Nanobody designs against putative 2'-deoxynucleoside 5'-phosphate N-hydrolase 1

The target, putative 2'-deoxynucleoside 5'-phosphate N-hydrolase 1: MKIYFAGSISGGRADVGFYKELISYLKNYGEVLTEFIGDDSLLVTGETNVSDKQIHDRDLDWLFKADVLVAEVSTPSLGVGYEIGRSIENDKNVLCLYKQKEGKRLSAMIAGCDTIQTERYSDLENAKAIIHRFFESL

The starting nanobody, numbered sequentially along the chain: QVQLQESGGGLVQAGGSLRLSCAASGTTFSRLYLGWYRQAPGKERELVAGITERGAPIYADSVKSRFTISRDNAKNTVYLQMNSLKPEDTAVYYCAAIDFESASKTYWGQGTQVTVSS

The two are predicted to dock like this:
């Protein structure tokens, strides 16, 4: 099984550490394809030697090869939203992980979509359990 | 409100076996996602094994093939069979439960000590 992981890195180092844990856990279910590819780097989008077109085309190629999209949607991201939309149109199984933040709401464009499985989590272990249940149900 | 009680910990020689039990009460057991976690001194708590409501298990790489998680819904109990124990398995083992009908709430047991001597 091939899994595409998407998450916003605009939230800084705390988000990177959490995503690293999620990606590591997702490897129990298959090969993980992500913009965080590389043993020493989870910040592929900060690459200075790659054009926007190269990043877009690579990430879409990975997305379309994947069987499943797992998206962390707690921090708004146009890139993540774009990947979710492309995945729905290609009939991928989509899991969205959301942690409610003070003064923030998940976009109605995601929360209102019946073909997305959107799950609220409270901590890392809760998110892992959601992932486990999601893959069991496939 | 879910209540969890672990038992079965103790001192065991390397290569030995232990079976941990965790009895749950306070809700419909068959709805619970269940897990075993461990915390060694100076380390963070880590997942050892999880089991879904339908009985699908998952294991940490460090315990694969040696440990088996199972559930008995008739006895409201989740088990961890630990075989071929190693000194690095020494930790406090915690039972955990998540009731996804109650959204985002993880319940923890008080823990049971497992000590593996060489």
């Amino acid at each position: 099984m091939k899994i595409y992981f998407a998450g916003s890195i605009s939230g800084g180092r705390a988000d990177v550490g959490f995503y690293k844990e999620l990606i590591s856990y997702l490897k129990n279910y298959g090969e993980v394809l992500t913009e965080f590819i590389g043993d020493d780097s989870l910040l592929v989008t900060g690459e200075t030697n790659v054009s926007d077109k190269q990043i877009h085309d690579r990430d879409l190629d990975w997305l379309f090869k994947a069987d499943v999209l797992v998206a962390e949607v707690s921090t708004p991201s146009l890139g993540v939203g774009y990947e979710i939309g492309r995945s729905i149109e290609n009939d991928k199984n989509v899991l969205c992980l959301y942690k409610q933040k003070e003064g923030k709401r998940l976009s109605a464009m995601i929360a209102g979509c019946d073909t997305i499985q959107t799950e609220r989590y409270s901590d890392l272990e809760n998110a892992k359990a959601i992932i486990h249940r999601f893959f069991e149900s496939l | 409100q879910v209540q969890l009680q672990e038992s079965g910990g103790g001192l065991v020689q390397a290569g030995g076996s232990l079976r941990l039990s965790c009895a749950a009460s306070g809700t419909t057991f068959s709805r619970l996602y269940l897990g075993w976690y461990r915390q060694a001194p100076g380390k963070e708590r880590e997942l050892v094994a999880g089991i879904t409501e339908r009985g699908a298990p998952i294991y940490a790489d460090s315990v694969k093939s040696r440990f088996t998680i199972s559930r008995d819904n008739a006895k409201n109990t989740v088990y961890l069979q630990m075989n071929s124990l190693k000194p690095e398995d020494t930790a406090v083992y915690y039972c955990a439960a998540i009731d996804f009908e109650s959204a985002s709430k993880t319940y923890w047991g008080q823990g049971t000590q497992v000590t593996v001597s060489s």

All structures and binding outcomes here are computational predictions, and none has been measured experimentally.

The first mutant was Thr28Ile/Ile58Leu. The binder's Thr28 in CDR1 had no steady contact, while Ile58 in CDR2 packed against the target's Tyr25, Asn28, Tyr29 and His132. The calculation strongly disfavored the pair, so the starting design remained the running best. No reliable complex emerged. Moving the side-chain branch at 58 may have spoiled the fit, but neither replacement was tested alone.

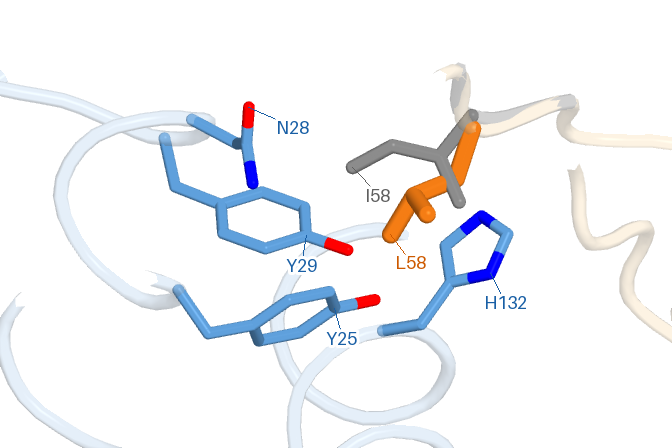
Ile58Leu laid onto the earlier pose, with the old side chain gray, the new one orange and target Tyr25, Asn28, Tyr29 and His132 blue. Here and below, any dashes link polar atoms that lie close in one sampled model; the text counts only contacts that most of the models share.

Pro57Ile/Glu101Ala/Ser102Arg changed a CDR2 proline that grazed the target's His132 and two CDR3 residues with no lasting contact. This mutant was strongly favored and became the running best. Ile57 still only grazed His132, and Ala101 and Arg102 found no steady partner, so the contacts did not explain the gain. Loop shape or the more positive charge may have contributed.

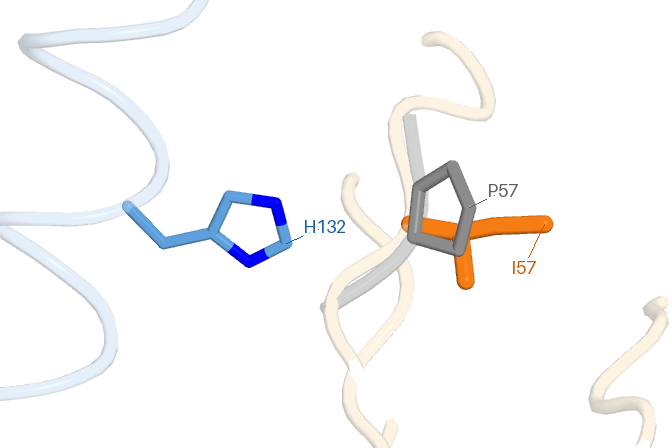
Pro57Ile beside target His132.

Ala103Ser/Ser104Val followed in CDR3. Ala103 had brushed the target's Gln100, while Ser104 hydrogen-bonded to the backbone of target Arg120 and, through its own backbone, to Ser122 and Asn126. Favored by the calculation, both replacements were carried forward. Val104 packed against Arg120 and Tyr121 and kept only the bond to Ser122. Ser103 made no steady contact, and the binder's Ile58 lost touch with target Tyr25. Nonpolar packing on the target's loop and strand plausibly outweighed the lost bonds, though the valine was not tested separately.

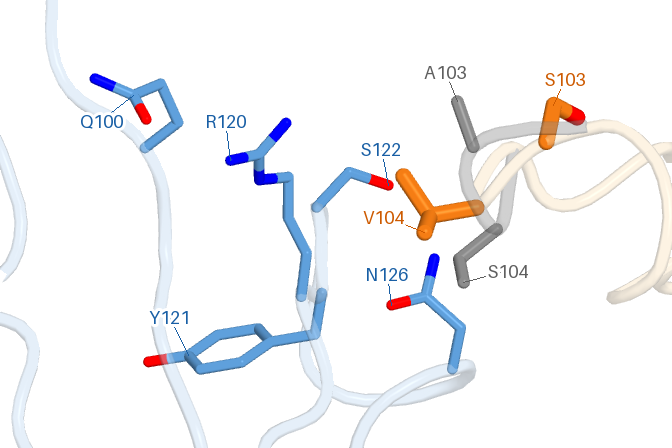
Ala103Ser/Ser104Val with target Gln100, Arg120, Tyr121, Ser122 and Asn126.

In Thr52Gln/Ile58His, both replacements fell in CDR2. Thr52 had packed against the target's His132, Arg133 and Glu136 and hydrogen-bonded to Glu136, and Ile58 lay against Asn28, Tyr29 and His132. The mutant was heavily disfavored and was dropped. Its binding mode was uncertain. Glutamine may have been too long for threonine's hydrogen bond, or histidine too polar for the patch at 58.

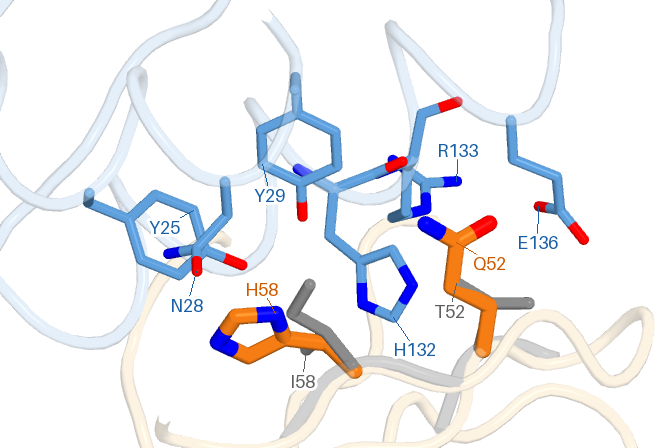
Thr52Gln/Ile58His laid onto the earlier pose, with target Tyr25, Asn28, Tyr29, His132, Arg133 and Glu136.

Gly50Leu added a side chain where CDR2 had made only glancing contact with the target's His132. The calculation strongly disfavored it, and glycine stayed. The model could not place this nanobody with confidence. Since nothing else had changed, a likely reading was that the target's helix sat too close to leave room for leucine.

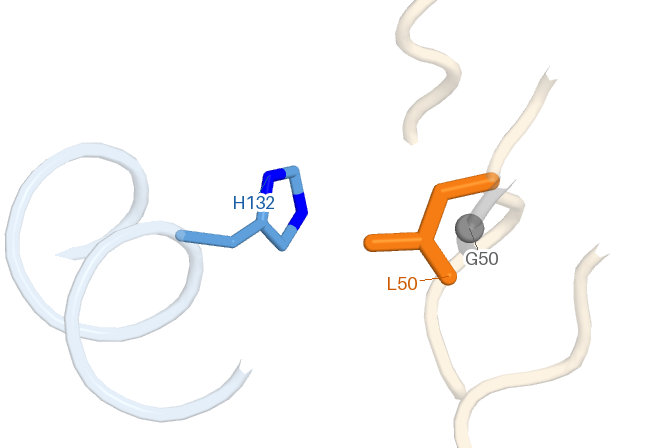
Gly50Leu next to target His132.

Thr106Leu replaced a CDR3 residue that hydrogen-bonded to the target's Asp123 and Asn126. It was disfavored by a wide margin, leaving the running best unchanged. Leu106 merely brushed Glu125 and Asn126. Elsewhere, the binder's Arg54 lost its packing on target Glu136, and its Trp108 lost target Glu125. Leucine has no hydroxyl to offer these polar partners, and losing that anchor probably shifted the wider interface.

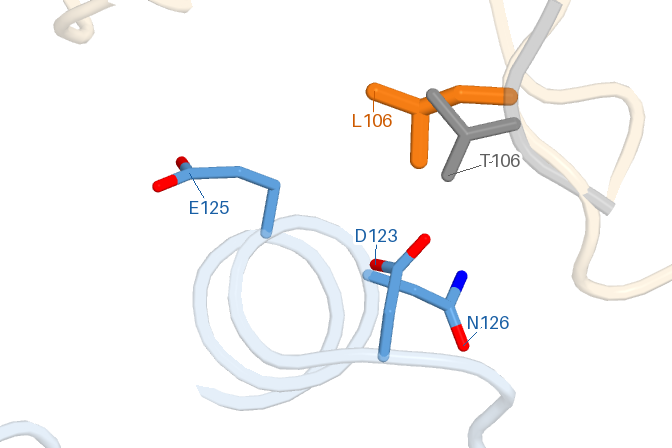
Thr106Leu with target Asp123, Glu125 and Asn126.

Gly50Tyr/Glu53Tyr/Val104Pro spanned two loops. Gly50 had grazed the target's His132, Glu53 formed a salt bridge with Arg133, and Val104 packed on Arg120 and Tyr121 with a backbone bond to Ser122. The combination was strongly disfavored and set aside. No dependable structure resulted, and each replacement had a possible cost: bulk at 50, a lost charge pair at 53, and a constrained backbone without an amide hydrogen at 104.

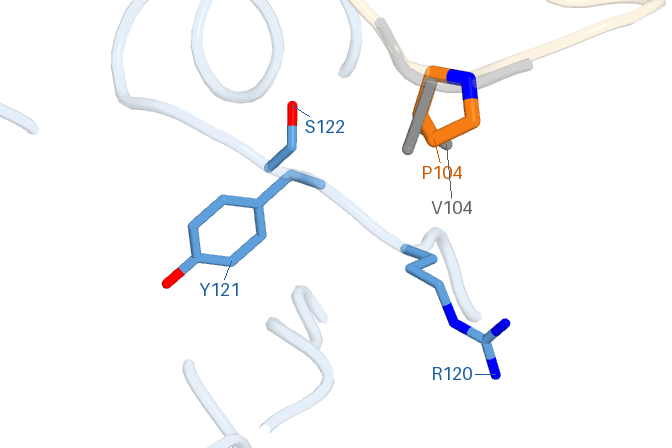
Val104Pro laid onto the earlier pose, with target Arg120, Tyr121 and Ser122.

Next came Tyr33Phe/Gly55Ala/Thr106Ser. Tyr33 in CDR1 had packed against the target's Ala129, His132 and Arg133 and hydrogen-bonded to His132. Gly55 in CDR2 skimmed Glu136, and Thr106 bonded to Asp123 and Asn126. The calculation heavily disfavored the set, and none of it was kept. The complex was too uncertain to read. Removing the hydroxyl at 33, restricting the backbone at 55 or removing the methyl at 106 could each have contributed.

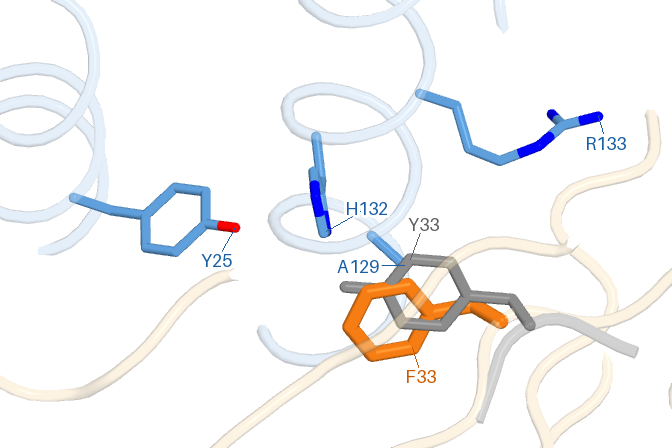
Tyr33Phe laid onto the earlier pose, with target Tyr25, Ala129, His132 and Arg133.

Thr106Gln put a longer polar residue in place of the threonine bonded to the target's Asp123 and Asn126. This mutant was strongly disfavored, so threonine remained. It yielded no trustworthy complex. Together with the leucine result, this suggested that the site needed a polar group at the right distance on a compact side chain, and that polarity alone was not enough.

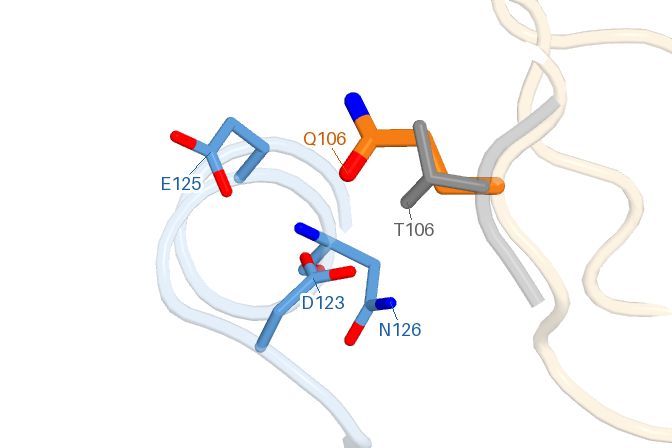
Thr106Gln laid onto the earlier pose, with target Asp123, Glu125 and Asn126.

Phe100Leu exchanged the CDR3 ring that rested on the target's Ala129, Ile130 and Arg133. The calculation disfavored it, and the running best kept phenylalanine. Leu100 still packed on Ala129 and Arg133 but no longer reached Ile130, and the binder's Tyr33 lost its packing on Arg133. The broader ring seemed to cover this helix face more fully and perhaps to support the neighboring contact.

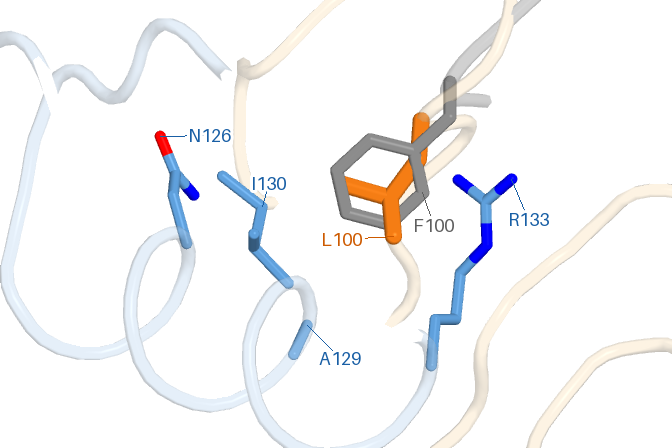
Phe100Leu with target Asn126, Ala129, Ile130 and Arg133.

Gly50His/Ala56Gln/Ile58Thr altered three CDR2 residues around the target's His132. Gly50 had touched it lightly, Ala56 bonded to it through the backbone while packing on Glu136, and Ile58 packed on it along with Asn28 and Tyr29. The mutant was strongly disfavored and went no further. Its position on the target was unresolved. Crowding at 50 would fit the Gly50Leu result, although a larger residue at 56 or less nonpolar surface at 58 may also have mattered.

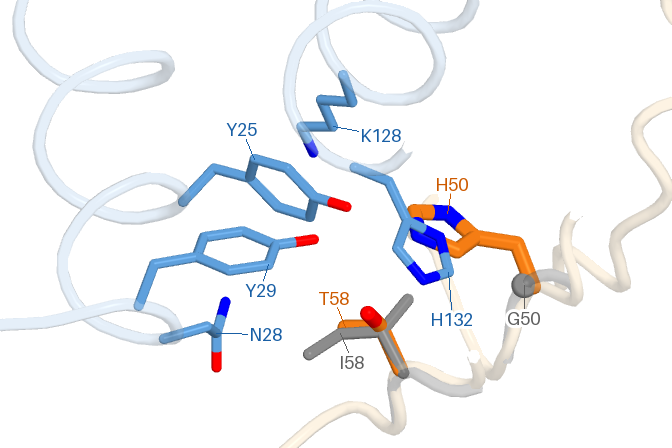
Gly50His and Ile58Thr laid onto the earlier pose, with target Tyr25, Asn28, Tyr29, Lys128 and His132.

Ile98Lys placed a positive charge at a CDR3 position that had packed against the target's Asn126. The calculation disfavored it heavily, and isoleucine was retained. No convincing complex formed in the model. A long, charged side chain was probably hard to accommodate where a compact nonpolar one had met the helix.

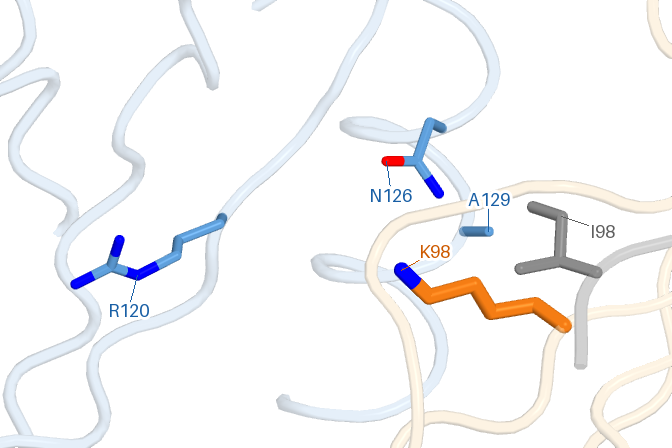
Ile98Lys with target Arg120, Asn126 and Ala129.

Ile58Phe introduced a ring where isoleucine lay against the target's Asn28, Tyr29 and His132. This replacement was favored and joined the running best. Phe58 packed on Tyr25, Asn28 and His132, giving up Tyr29 but recovering the Tyr25 contact lost earlier. A flat aromatic side chain likely suited this ring-rich patch, which spans two target helices.

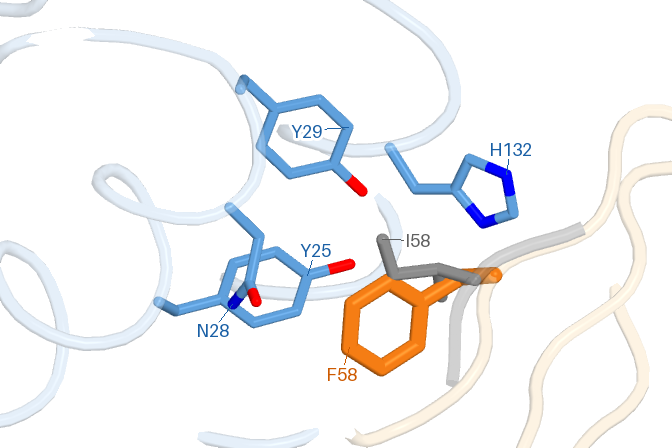
Ile58Phe with target Tyr25, Asn28, Tyr29 and His132.

Tyr33Asp/Phe58Val exchanged two aromatic residues for smaller ones. Tyr33 had covered the target's Ala129, His132 and Arg133, with a hydrogen bond to His132, and Phe58 covered Tyr25, Asn28 and His132. Strongly disfavored by the calculation, the pair was discarded. The model gave no reliable arrangement of the two proteins. Both replacements removed packing surface around His132, a plausible cause that could not be divided between them.

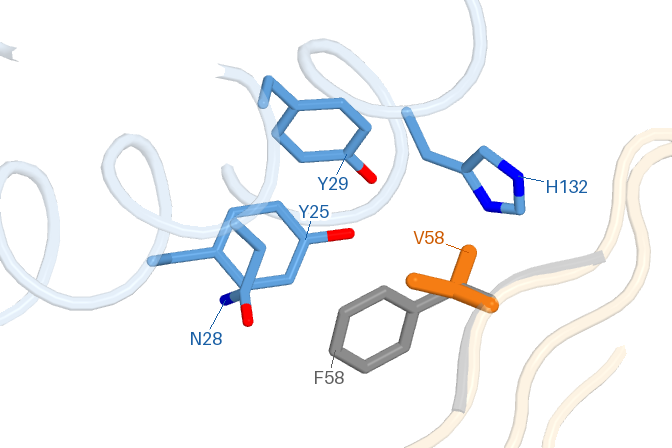
Phe58Val laid onto the earlier pose, with target Tyr25, Asn28, Tyr29 and His132.

Arg54Asn/Phe58Leu changed the CDR2 arginine that packed on the target's Glu136, along with the ring against Tyr25, Asn28 and His132. The mutant was disfavored by a large margin and was not adopted. Asn54 only skimmed Glu136, and Leu58 packed on Tyr25, Asn28 and Tyr29 but not His132. In the binder's framework, Tyr37 gained a hydrogen bond to target Glu125, while Leu47 lost its packing on target Tyr25. The new bond apparently could not offset a looser modeled hold on His132 and Glu136.

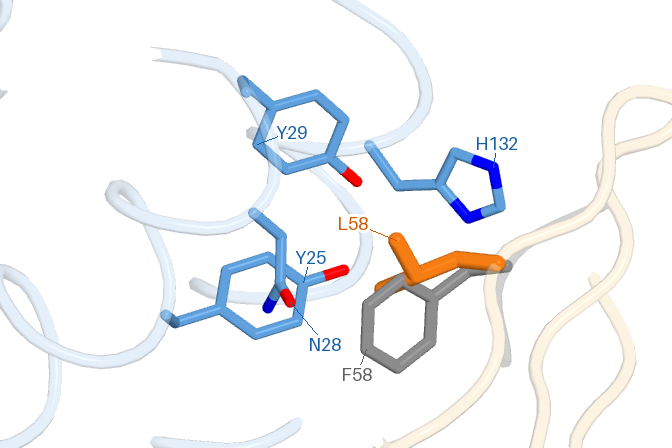
Phe58Leu with target Tyr25, Asn28, Tyr29 and His132.

In Arg54Leu/Phe100Leu/Lys105Ser, the outgoing Arg54 had lain against the target's Glu136 and Phe100 against Ala129, Ile130 and Arg133, while Lys105 in CDR3 brushed Ser122 and Asn126. The calculation strongly disfavored the combination, and the running best stood. No contacts could be assigned with confidence. Phe100Leu alone had cost less, so the other replacements probably added to the loss, perhaps by removing positive charge near the target's acidic residues.

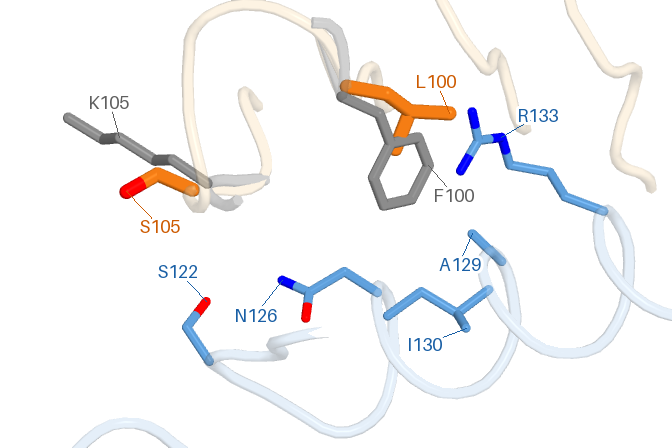
Phe100Leu and Lys105Ser laid onto the earlier pose, with target Ser122, Asn126, Ala129, Ile130 and Arg133.

The best design overall carried Pro57Ile/Ile58Phe/Glu101Ala/Ser102Arg/Ala103Ser/Ser104Val. It was strongly favored over the start, and its interface was modeled with confidence.

Its sequence: QVQLQESGGGLVQAGGSLRLSCAASGTTFSRLYLGWYRQAPGKERELVAGITERGAIFYADSVKSRFTISRDNAKNTVYLQMNSLKPEDTAVYYCAAIDFARSVKTYWGQGTQVTVSS

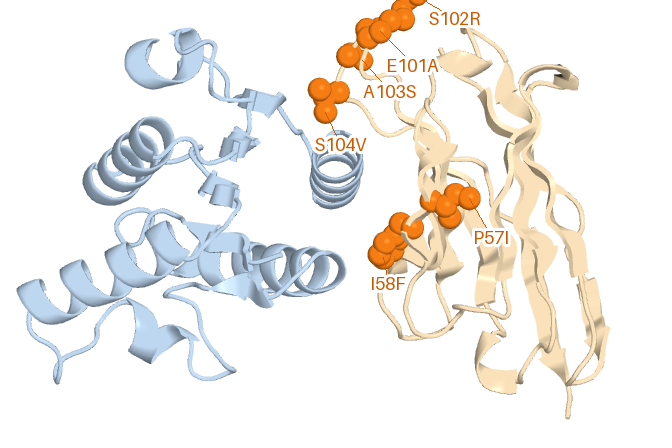
The whole final complex, with the target pale blue, the binder pale orange and side chains that differ from the start as orange spheres.

The predictions favored a binder that covered the target's helix from Glu125 to Glu136 with aromatic and nonpolar side chains, supported by short polar contacts. Single replacements gave the firmest guidance. On the binder, they favored phenylalanine at 58 against target Tyr25, Asn28 and His132, and phenylalanine at 100 against Ala129, Ile130 and Arg133. They also favored keeping glycine at 50 beside His132, isoleucine at 98 against Asn126, and threonine at 106 for its bonds to Asp123 and Asn126.

Other preferences were less certain because they came from combined mutants. The binder's Tyr33 and the backbone of Ala56 hydrogen-bonded to target His132, Thr52 and Arg54 engaged Glu136, Glu53 paired with Arg133, and Val104 packed on Arg120 and Tyr121. The binder's Ile57, Ala101 and Arg102 were favored as a group despite making almost no contact. The predictions argued against bulk at binder position 50, a positive charge at 98, a longer or nonpolar residue at 106, and trading the rings at 33, 58 or 100 for smaller side chains.